Our target is a bacterial protein, the T6SS transcription factor RovC-like DNA binding domain-containing protein.

Here is the target sequence: MVRRPRPSPDPNIIACAPDVPELTDYDYTLFICYVRLLDAEKEGADWREVAKIVLKADPDRDFVYAKRCYDTHLARAHWMTKHGYRHLLREADDEW

And here is the starting minibinder: PKINKDMTVEQIIDVVVEDNKDDFKKKKLSPSEIAKELRKELSKAAKENGIDEKSEGISPEMLYAELRLFGHKVYDELNQ

Predicted complex (target, then binder):
């Protein structure tokens, strides 16, 4: 039986977050980053600093890359709160 | 709140959230504060009902991360 990946404090971050209706292995590894993005957004943090610190995507070095990375990962984080969390809870229940 | 081992994790969380949501709103808790309180209330309810959280096969770090995300869900629903 395949176990889901653990969240990583230092994951490999890709340019565009997944845009599919199911949780992916990438999402499990990015879990902490998604939470950090949501925390920062609700605190009113500057997206440019958040992209640099949380996503390692510096807009001063590559604005187009950093903006796309931030926007897609933040959108994915919101998808996680609306839809993806249910998959996590159901997997916890499936052990029987 | 009344919970038992025949309930799913989802059902248990829903009961604990329902029991506490008015307090979260009145205190204007942040998503992270909601997650912290839910963790406490879930552990308390499990202990009071003789449920072993560790037997569910979820590491403490993973469960807390999931509750942090769930705290954002609850916050958004309360502040629509």
């Amino acid at each position: 039986m395949v176990r889901r990946p653990r969240p990583s404090p230092d994951p490999n971050i890709i340019a565009c977050a997944p845009d599919v209706p199911e949780l992916t292995d990438y999402d499990y590894t990015l879990f902490i980053c998604y939470v950090r993005l949501l925390d920062a957004e609700k605190e009113g943090a500057d997206w440019r600093e958040v992209a640099k610190i949380v996503l390692k995507a510096d807009p001063d070095r590559d604005f187009v890359y950093a903006k796309r990375c931030y926007d897609t990962h933040l959108a994915r984080a919101h998808w996680m709160t609306k839809h993806g969390y249910r998959h996590l809870l159901r997997e916890a229940d499936d052990e029987w | 709140p009344k919970i038992n081992k025949d309930m799913t994790v989802e059902q248990i969380i829903d009961v604990v959230v329902e029991d506490n949501k008015d307090d979260f709103k009145k205190k204007k808790l942040s998503p992270s504060e909601i997650a912290k309180e839910l963790r406490k209330e879930l552990s308390k309810a499990a202990k009071e009902n003789g449920i072993d959280e560790k037997s569910e096969g979820i590491s403490p770090e993973m469960l807390y991360a999931e509750l942090r995300l769930f705290g954002h869900k609850v916050y958004d629903e309360l502040n629509q």

Every structure and binding outcome here is a computed prediction, not a laboratory measurement.

Our first mutant carries two replacements, S32K and L69F. The binder's Ser32, in helix 2, has no stable partner, while its Leu69, in helix 3, rests against the target's Met80, Thr81 and Tyr85. This variant shows better predicted binding and becomes the template, the best design so far, on which we build. Lys32 only grazes the target's Asp39, but Phe69 settles among Phe31, Tyr34, Val35, Leu38 and Met80. The ring plausibly suits that hydrophobic pocket, though we cannot separate the two replacements.

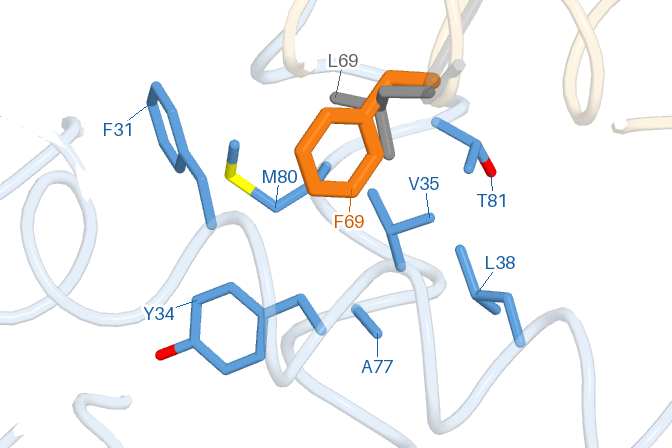
L69F amid target residues including Phe31, Tyr34 and Met80, with the old side chain gray, the new one orange and the target's residues blue. Throughout, dashed lines are the polar contacts of just the one model drawn; only those that persist from model to model count as bonds in the text.

Now take D76A. Asp76, in the binder's helix 3, forms a salt bridge with the target's Lys42. D76A is likely a major setback, so we keep Asp76. The mutant cannot be placed on the target with any confidence, leaving no new contacts to inspect. Presumably the charge pair helps anchor this end of the helix.

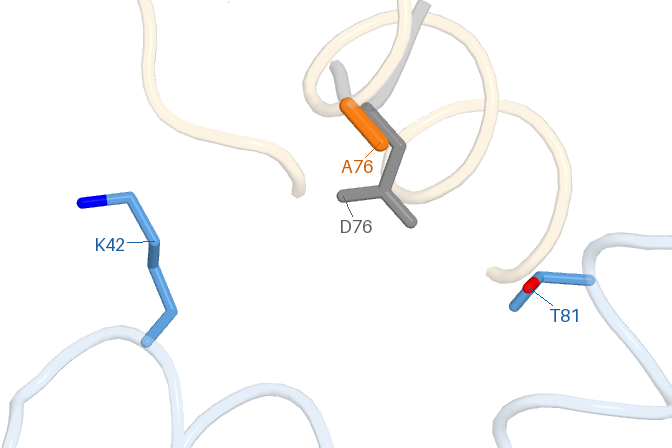
D76A beside the target's Lys42 and Thr81.

On the same helix, F70I replaces a ring that lies against the target's Tyr85 and Leu89. F70I makes predicted binding much stronger, and it joins the template. Ile70 hardly reaches Tyr85, but contacts change elsewhere: the binder's Glu61 pairs with the target's Arg6 and touches Pro7, its Met62 meets Tyr28, and its Glu66 lets go of Arg4. Perhaps the smaller side chain lets the whole helix seat better.

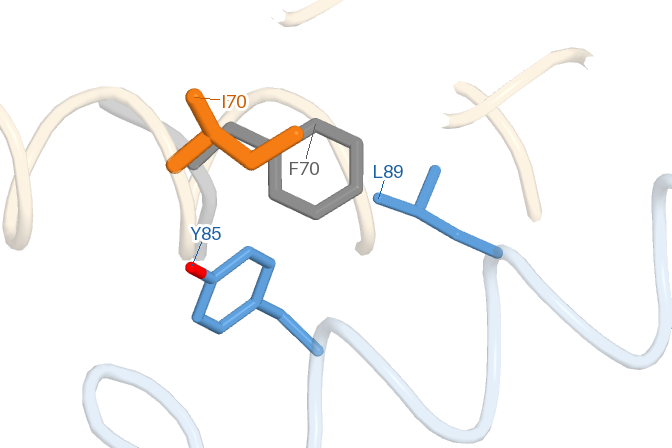
F70I with the target's Tyr85 and Leu89.

V9W takes us to the binder's helix 1, where Val9 touches the target's Ala92, Asp93 and Trp96 and makes a backbone hydrogen bond to Asp93. The V9W variant shows better computed binding, and we carry it forward. Trp9 retains those contacts and adds the target's Leu89, although the binder's Thr8 and Glu56 lose some packing. The extra hydrophobic contact may be what helps in this template.

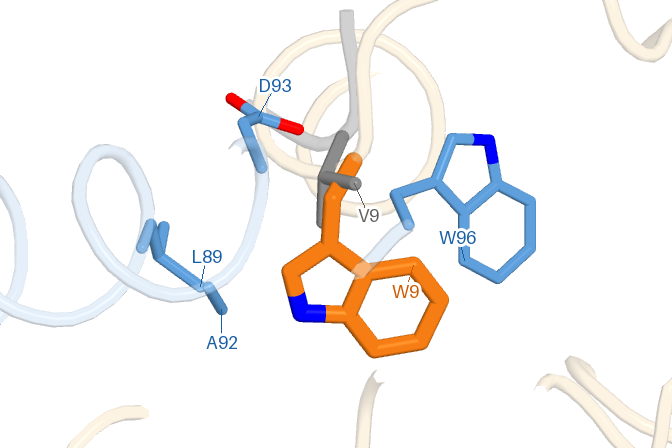
V9W near the target's Leu89, Ala92, Asp93 and Trp96.

Next we combine E56Q and F69Y. Glu56, in a binder loop, has no lasting contact, while Phe69 occupies the pocket between the target's Phe31, Leu38 and Met80. The pair is likely a large setback, and the template stands. Gln56 stays unengaged. Tyr69 hydrogen bonds to the backbone of Phe31, while the binder's helix 1 loses bonds to the target's Asp93 and Arg86. Accommodating a hydroxyl may disturb the fit, though F69Y is not tested alone.

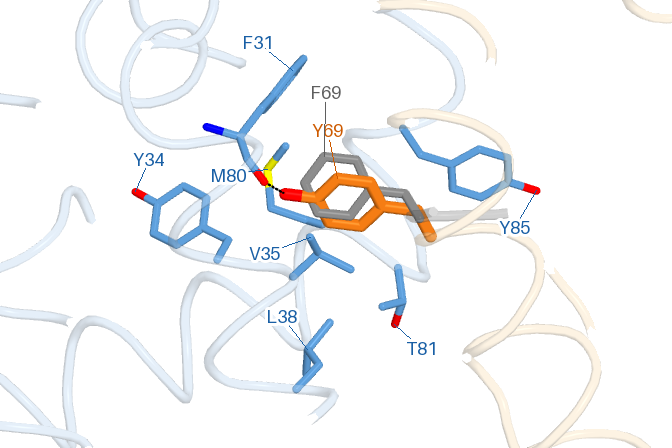
F69Y among target residues including Phe31, Leu38, Met80 and Tyr85.

Consider W9K with H72L. The binder's Trp9 covers the target's Leu89, Ala92, Asp93 and Trp96; its His72, in helix 3, touches Leu38 and hydrogen bonds to Asp39 and Lys42. Together they make predicted binding essentially no different, so neither is kept. Lys9 retains Leu89 and the backbone bond to Asp93, and Leu72 lies against the target's Val35, Leu38 and Lys42. Nonpolar packing may compensate for the lost hydrogen bonds, or the replacements may offset each other.

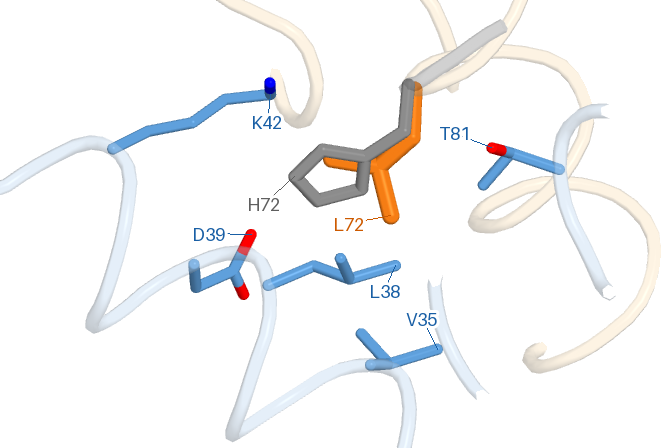
H72L with the target's Val35, Leu38, Asp39 and Lys42.

What about R68K? Arg68, in the binder's helix 3, leans on the target's Val35 and forms a salt bridge with Asp39. The R68K variant shows far poorer modelled binding, and arginine stays. Lys68 still touches Val35, but the salt bridge is gone. A positive charge alone seems insufficient: arginine reaches farther, and its guanidinium group is well shaped to pair with a carboxylate.

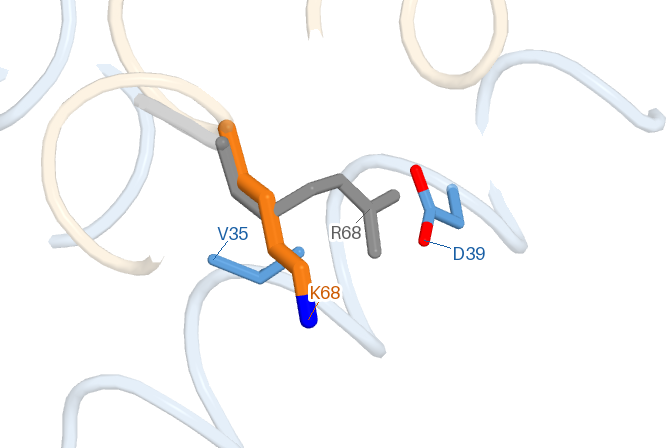
R68K beside the target's Val35 and Asp39.

With F69R we return to the binder's Phe69, surrounded by the target's Phe31, Tyr34, Val35, Leu38, Met80 and Leu88. F69R is likely a severe setback, and we leave it behind. Arg69 loses much of that pocket and hydrogen bonds to the backbone of the target's Thr81. The binder shifts, and its helix 1 gives up contacts. The probable trouble is placing a charge in hydrophobic surroundings.

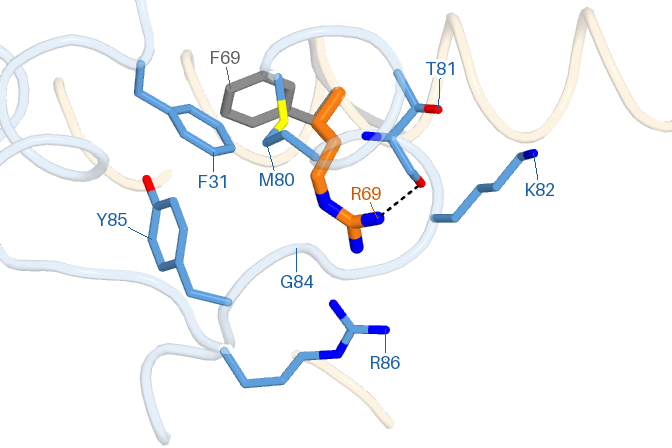
F69R with target residues including Phe31, Met80, Thr81 and Gly84.

F69W puts tryptophan into that same pocket in place of phenylalanine. It makes predicted binding much weaker, so Phe69 remains. Trp69 hydrogen bonds to the backbone of the target's Tyr85 but misses Tyr34 and Leu38. Again the binder moves, and its Glu10 parts from the target's Leu89 and Arg90. The double ring appears too bulky to sit as phenylalanine does.

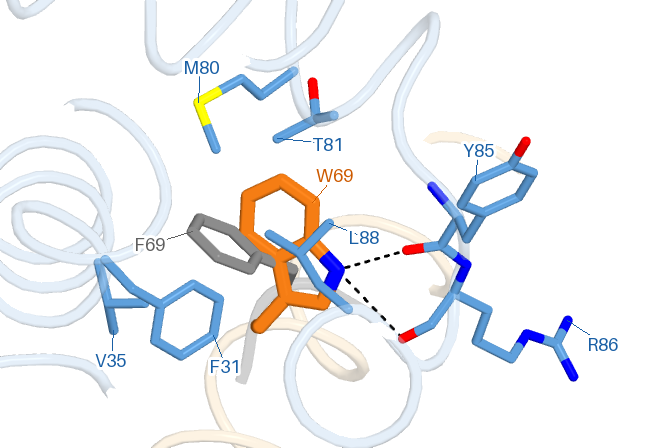
F69W with target residues including Phe31, Val35, Tyr85 and Leu88.

Now two neighbors in the binder's helix 3 change, through A65L and E66I. Ala65 touches the target's Phe31, and Glu66 lies against Leu88 and Leu89. This variant shows better predicted binding and is our new template. Leu65 spans the target's Pro7, Phe31 and Ile32, and Ile66 keeps both leucines, although the binder's Glu61 loses its salt bridge. Fuller packing at 65 could help, as could removing a charge beside the leucines.

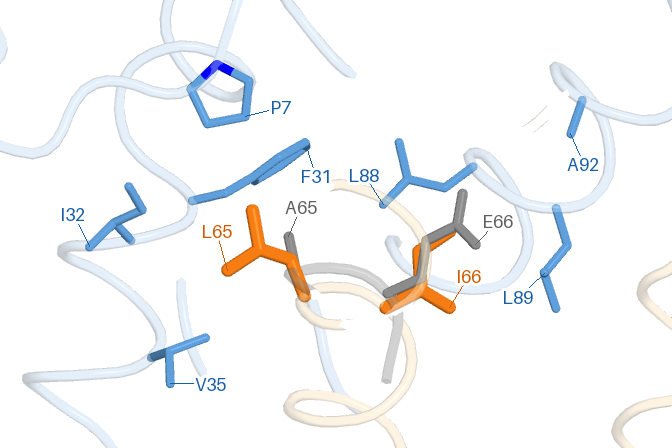
A65L and E66I with target residues including Pro7, Phe31, Ile32, Leu88 and Leu89.

Our next mutant pairs F69V with D76Y, changing the binder's pocket ring and its salt bridge partner for the target's Lys42. The combination is likely a big step backward and is dropped. Val69 loses the target's Tyr34, Val35 and Leu38, while Tyr76 finds Leu38, His78 and Glu41. The binder shifts, its Asn20 and Asp23 now engaging Lys42. Valine probably underfills the pocket, but D76A suggests that losing the aspartate could be costly in itself.

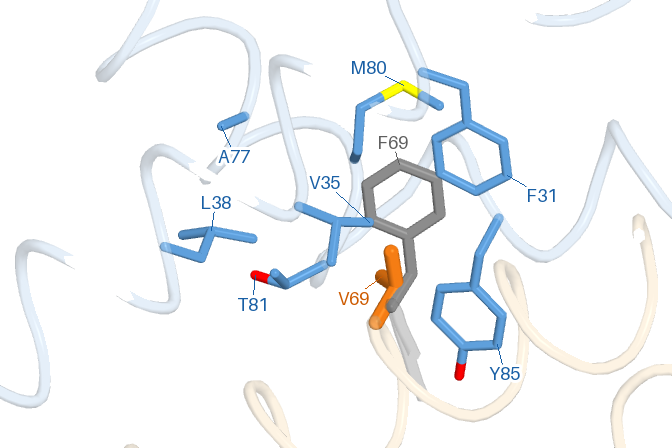
F69V among target residues including Phe31, Met80, Thr81 and Tyr85.

Here are three replacements at once: W9V, I66A and K73G. On the target, the binder's Trp9 touches Leu89 and Asp93, its Ile66 touches Leu88 and Leu89, and its Lys73 lies on Thr81 and Tyr85, near the similarly charged Arg86. The trio makes computed binding stronger, and all three enter the template. Val9 keeps the backbone bond to Asp93, Ala66 still reaches both leucines, and Gly73 just brushes Thr81. Relief of charge repulsion is a reasonable guess, but no mutant isolates it.

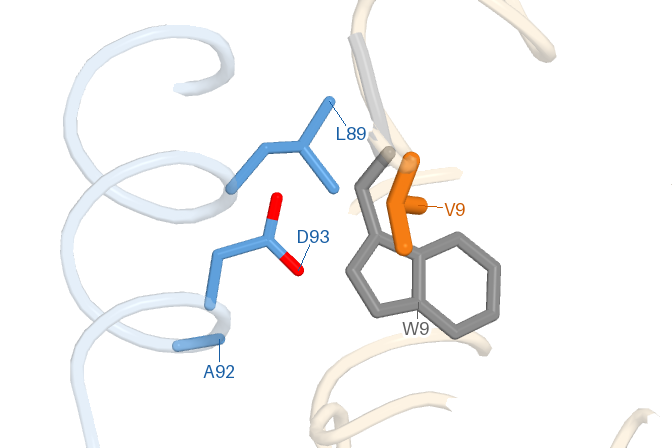
W9V near the target's Leu89, Ala92 and Asp93.

A66V then enlarges the binder's alanine facing the target's Leu88 and Leu89. The A66V variant shows practically unchanged predicted binding, so we stay with alanine. Val66 touches the same leucines, while the binder's Phe69 loses contact with Leu88. The additional bulk seems to buy nothing.

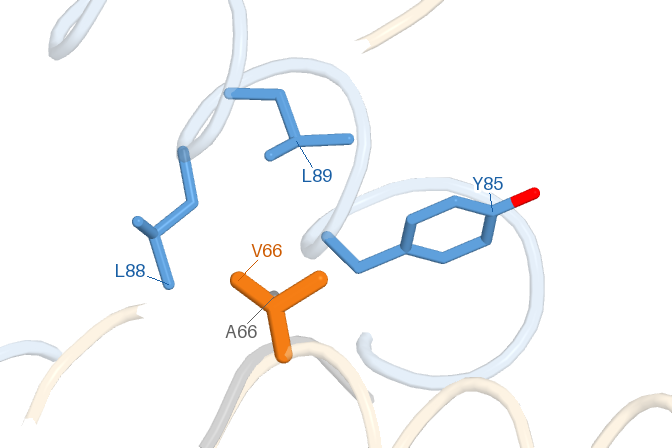
A66V beside the target's Tyr85, Leu88 and Leu89.

Suppose instead we make A66F with H72I. The binder's Ala66 sits on those leucines, and its His72 touches the target's Leu38 and Lys42 and hydrogen bonds to Asp39. This is likely a substantial setback, and the template holds. Phe66 extends to the target's Ala92, while Ile72 contacts Leu38 and Thr81 without the hydrogen bond. Crowding at 66 or a poor fit at 72 may be responsible; the lost bond alone is a doubtful explanation, since the mutant containing H72L tolerates that loss.

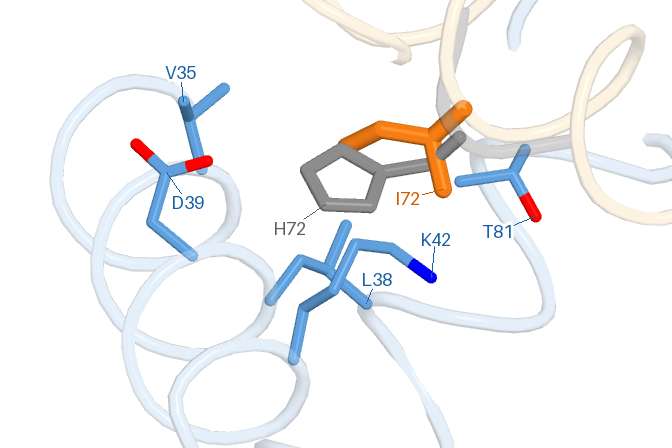
H72I with target residues including Leu38, Asp39, Lys42 and Thr81.

Let us turn to V9K and E61D. The binder's Val9 touches the target's Asp93 and makes a backbone hydrogen bond to it, and its Glu61 rests on Pro7. These replacements make predicted binding weaker, and neither is retained. Neither Lys9 nor Asp61 holds a lasting contact, and either loss could matter. Lysine does keep the backbone bond in the earlier W9K, H72L mutant, so its effect seems to depend on context.

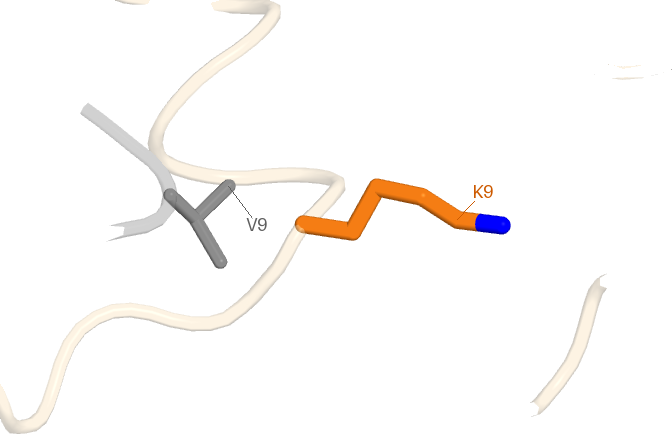
V9K, with the old binder laid onto the new pose and no target residue near enough to draw.

H72Y replaces the binder's histidine beside the target's Leu38, Asp39 and Lys42. H72Y is likely a wash, and we keep His72. Tyr72 still hydrogen bonds to Asp39, adds bonds to the backbone of Leu38 and Asp39, and reaches Thr81. Meanwhile the binder's Asp76 switches from the target's Lys42 to Lys82, so gains and losses may cancel.

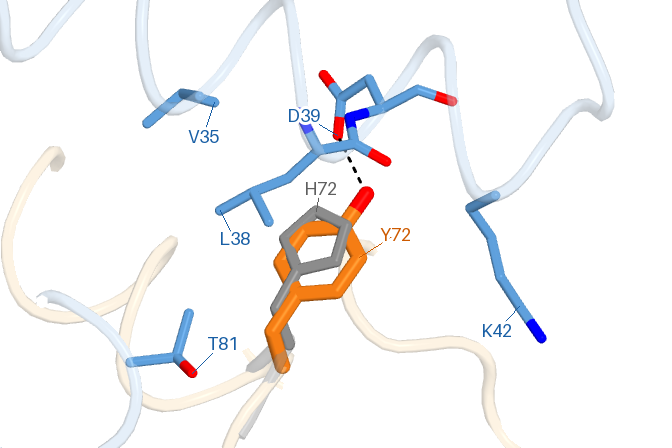
H72Y with target residues including Leu38, Asp39, Lys42 and Thr81.

The best design of the series is therefore the template made by W9V, I66A and K73G. It differs from the start by S32K, A65L, E66A, L69F, F70I and K73G, and is predicted to bind far better.

Here is its sequence: PKINKDMTVEQIIDVVVEDNKDDFKKKKLSPKEIAKELRKELSKAAKENGIDEKSEGISPEMLYLALRFIGHGVYDELNQ

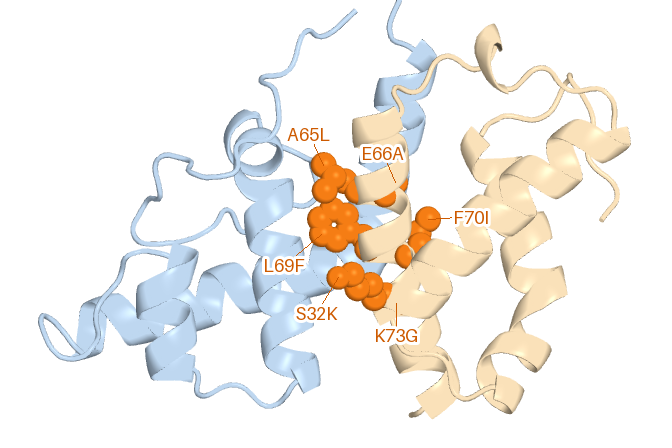
The whole final complex, with the target pale blue, the binder pale orange and side chains that differ from the start as orange spheres.

So what does this target want? The predictions favor a binder whose helix 3 presents a hydrophobic face, centered on Phe69 in the pocket lined by the target's Phe31, Tyr34, Val35, Leu38 and Met80. Around that ring they favor leucine at 65, a small nonpolar residue at 66 and isoleucine over phenylalanine at 70, with Met62 extending the packing. Leu65 and Gly73 earn their places only in combinations.

Beside this face, they favor salt bridges from the binder's Arg68 to the target's Asp39 and from its Asp76 to Lys42. Binder position 72 accepts histidine or tyrosine. Helix 1 supplies another foothold, with Val9 against the target's Asp93 and the acidic Glu10 and Asp14 pairing with its Arg86.

As for what to avoid, the predictions argue against arginine or tryptophan at binder position 69, lysine at 68 and alanine at 76. With less certainty, because each comes with another replacement, they also discourage tyrosine or valine at 69 and a large ring at 66.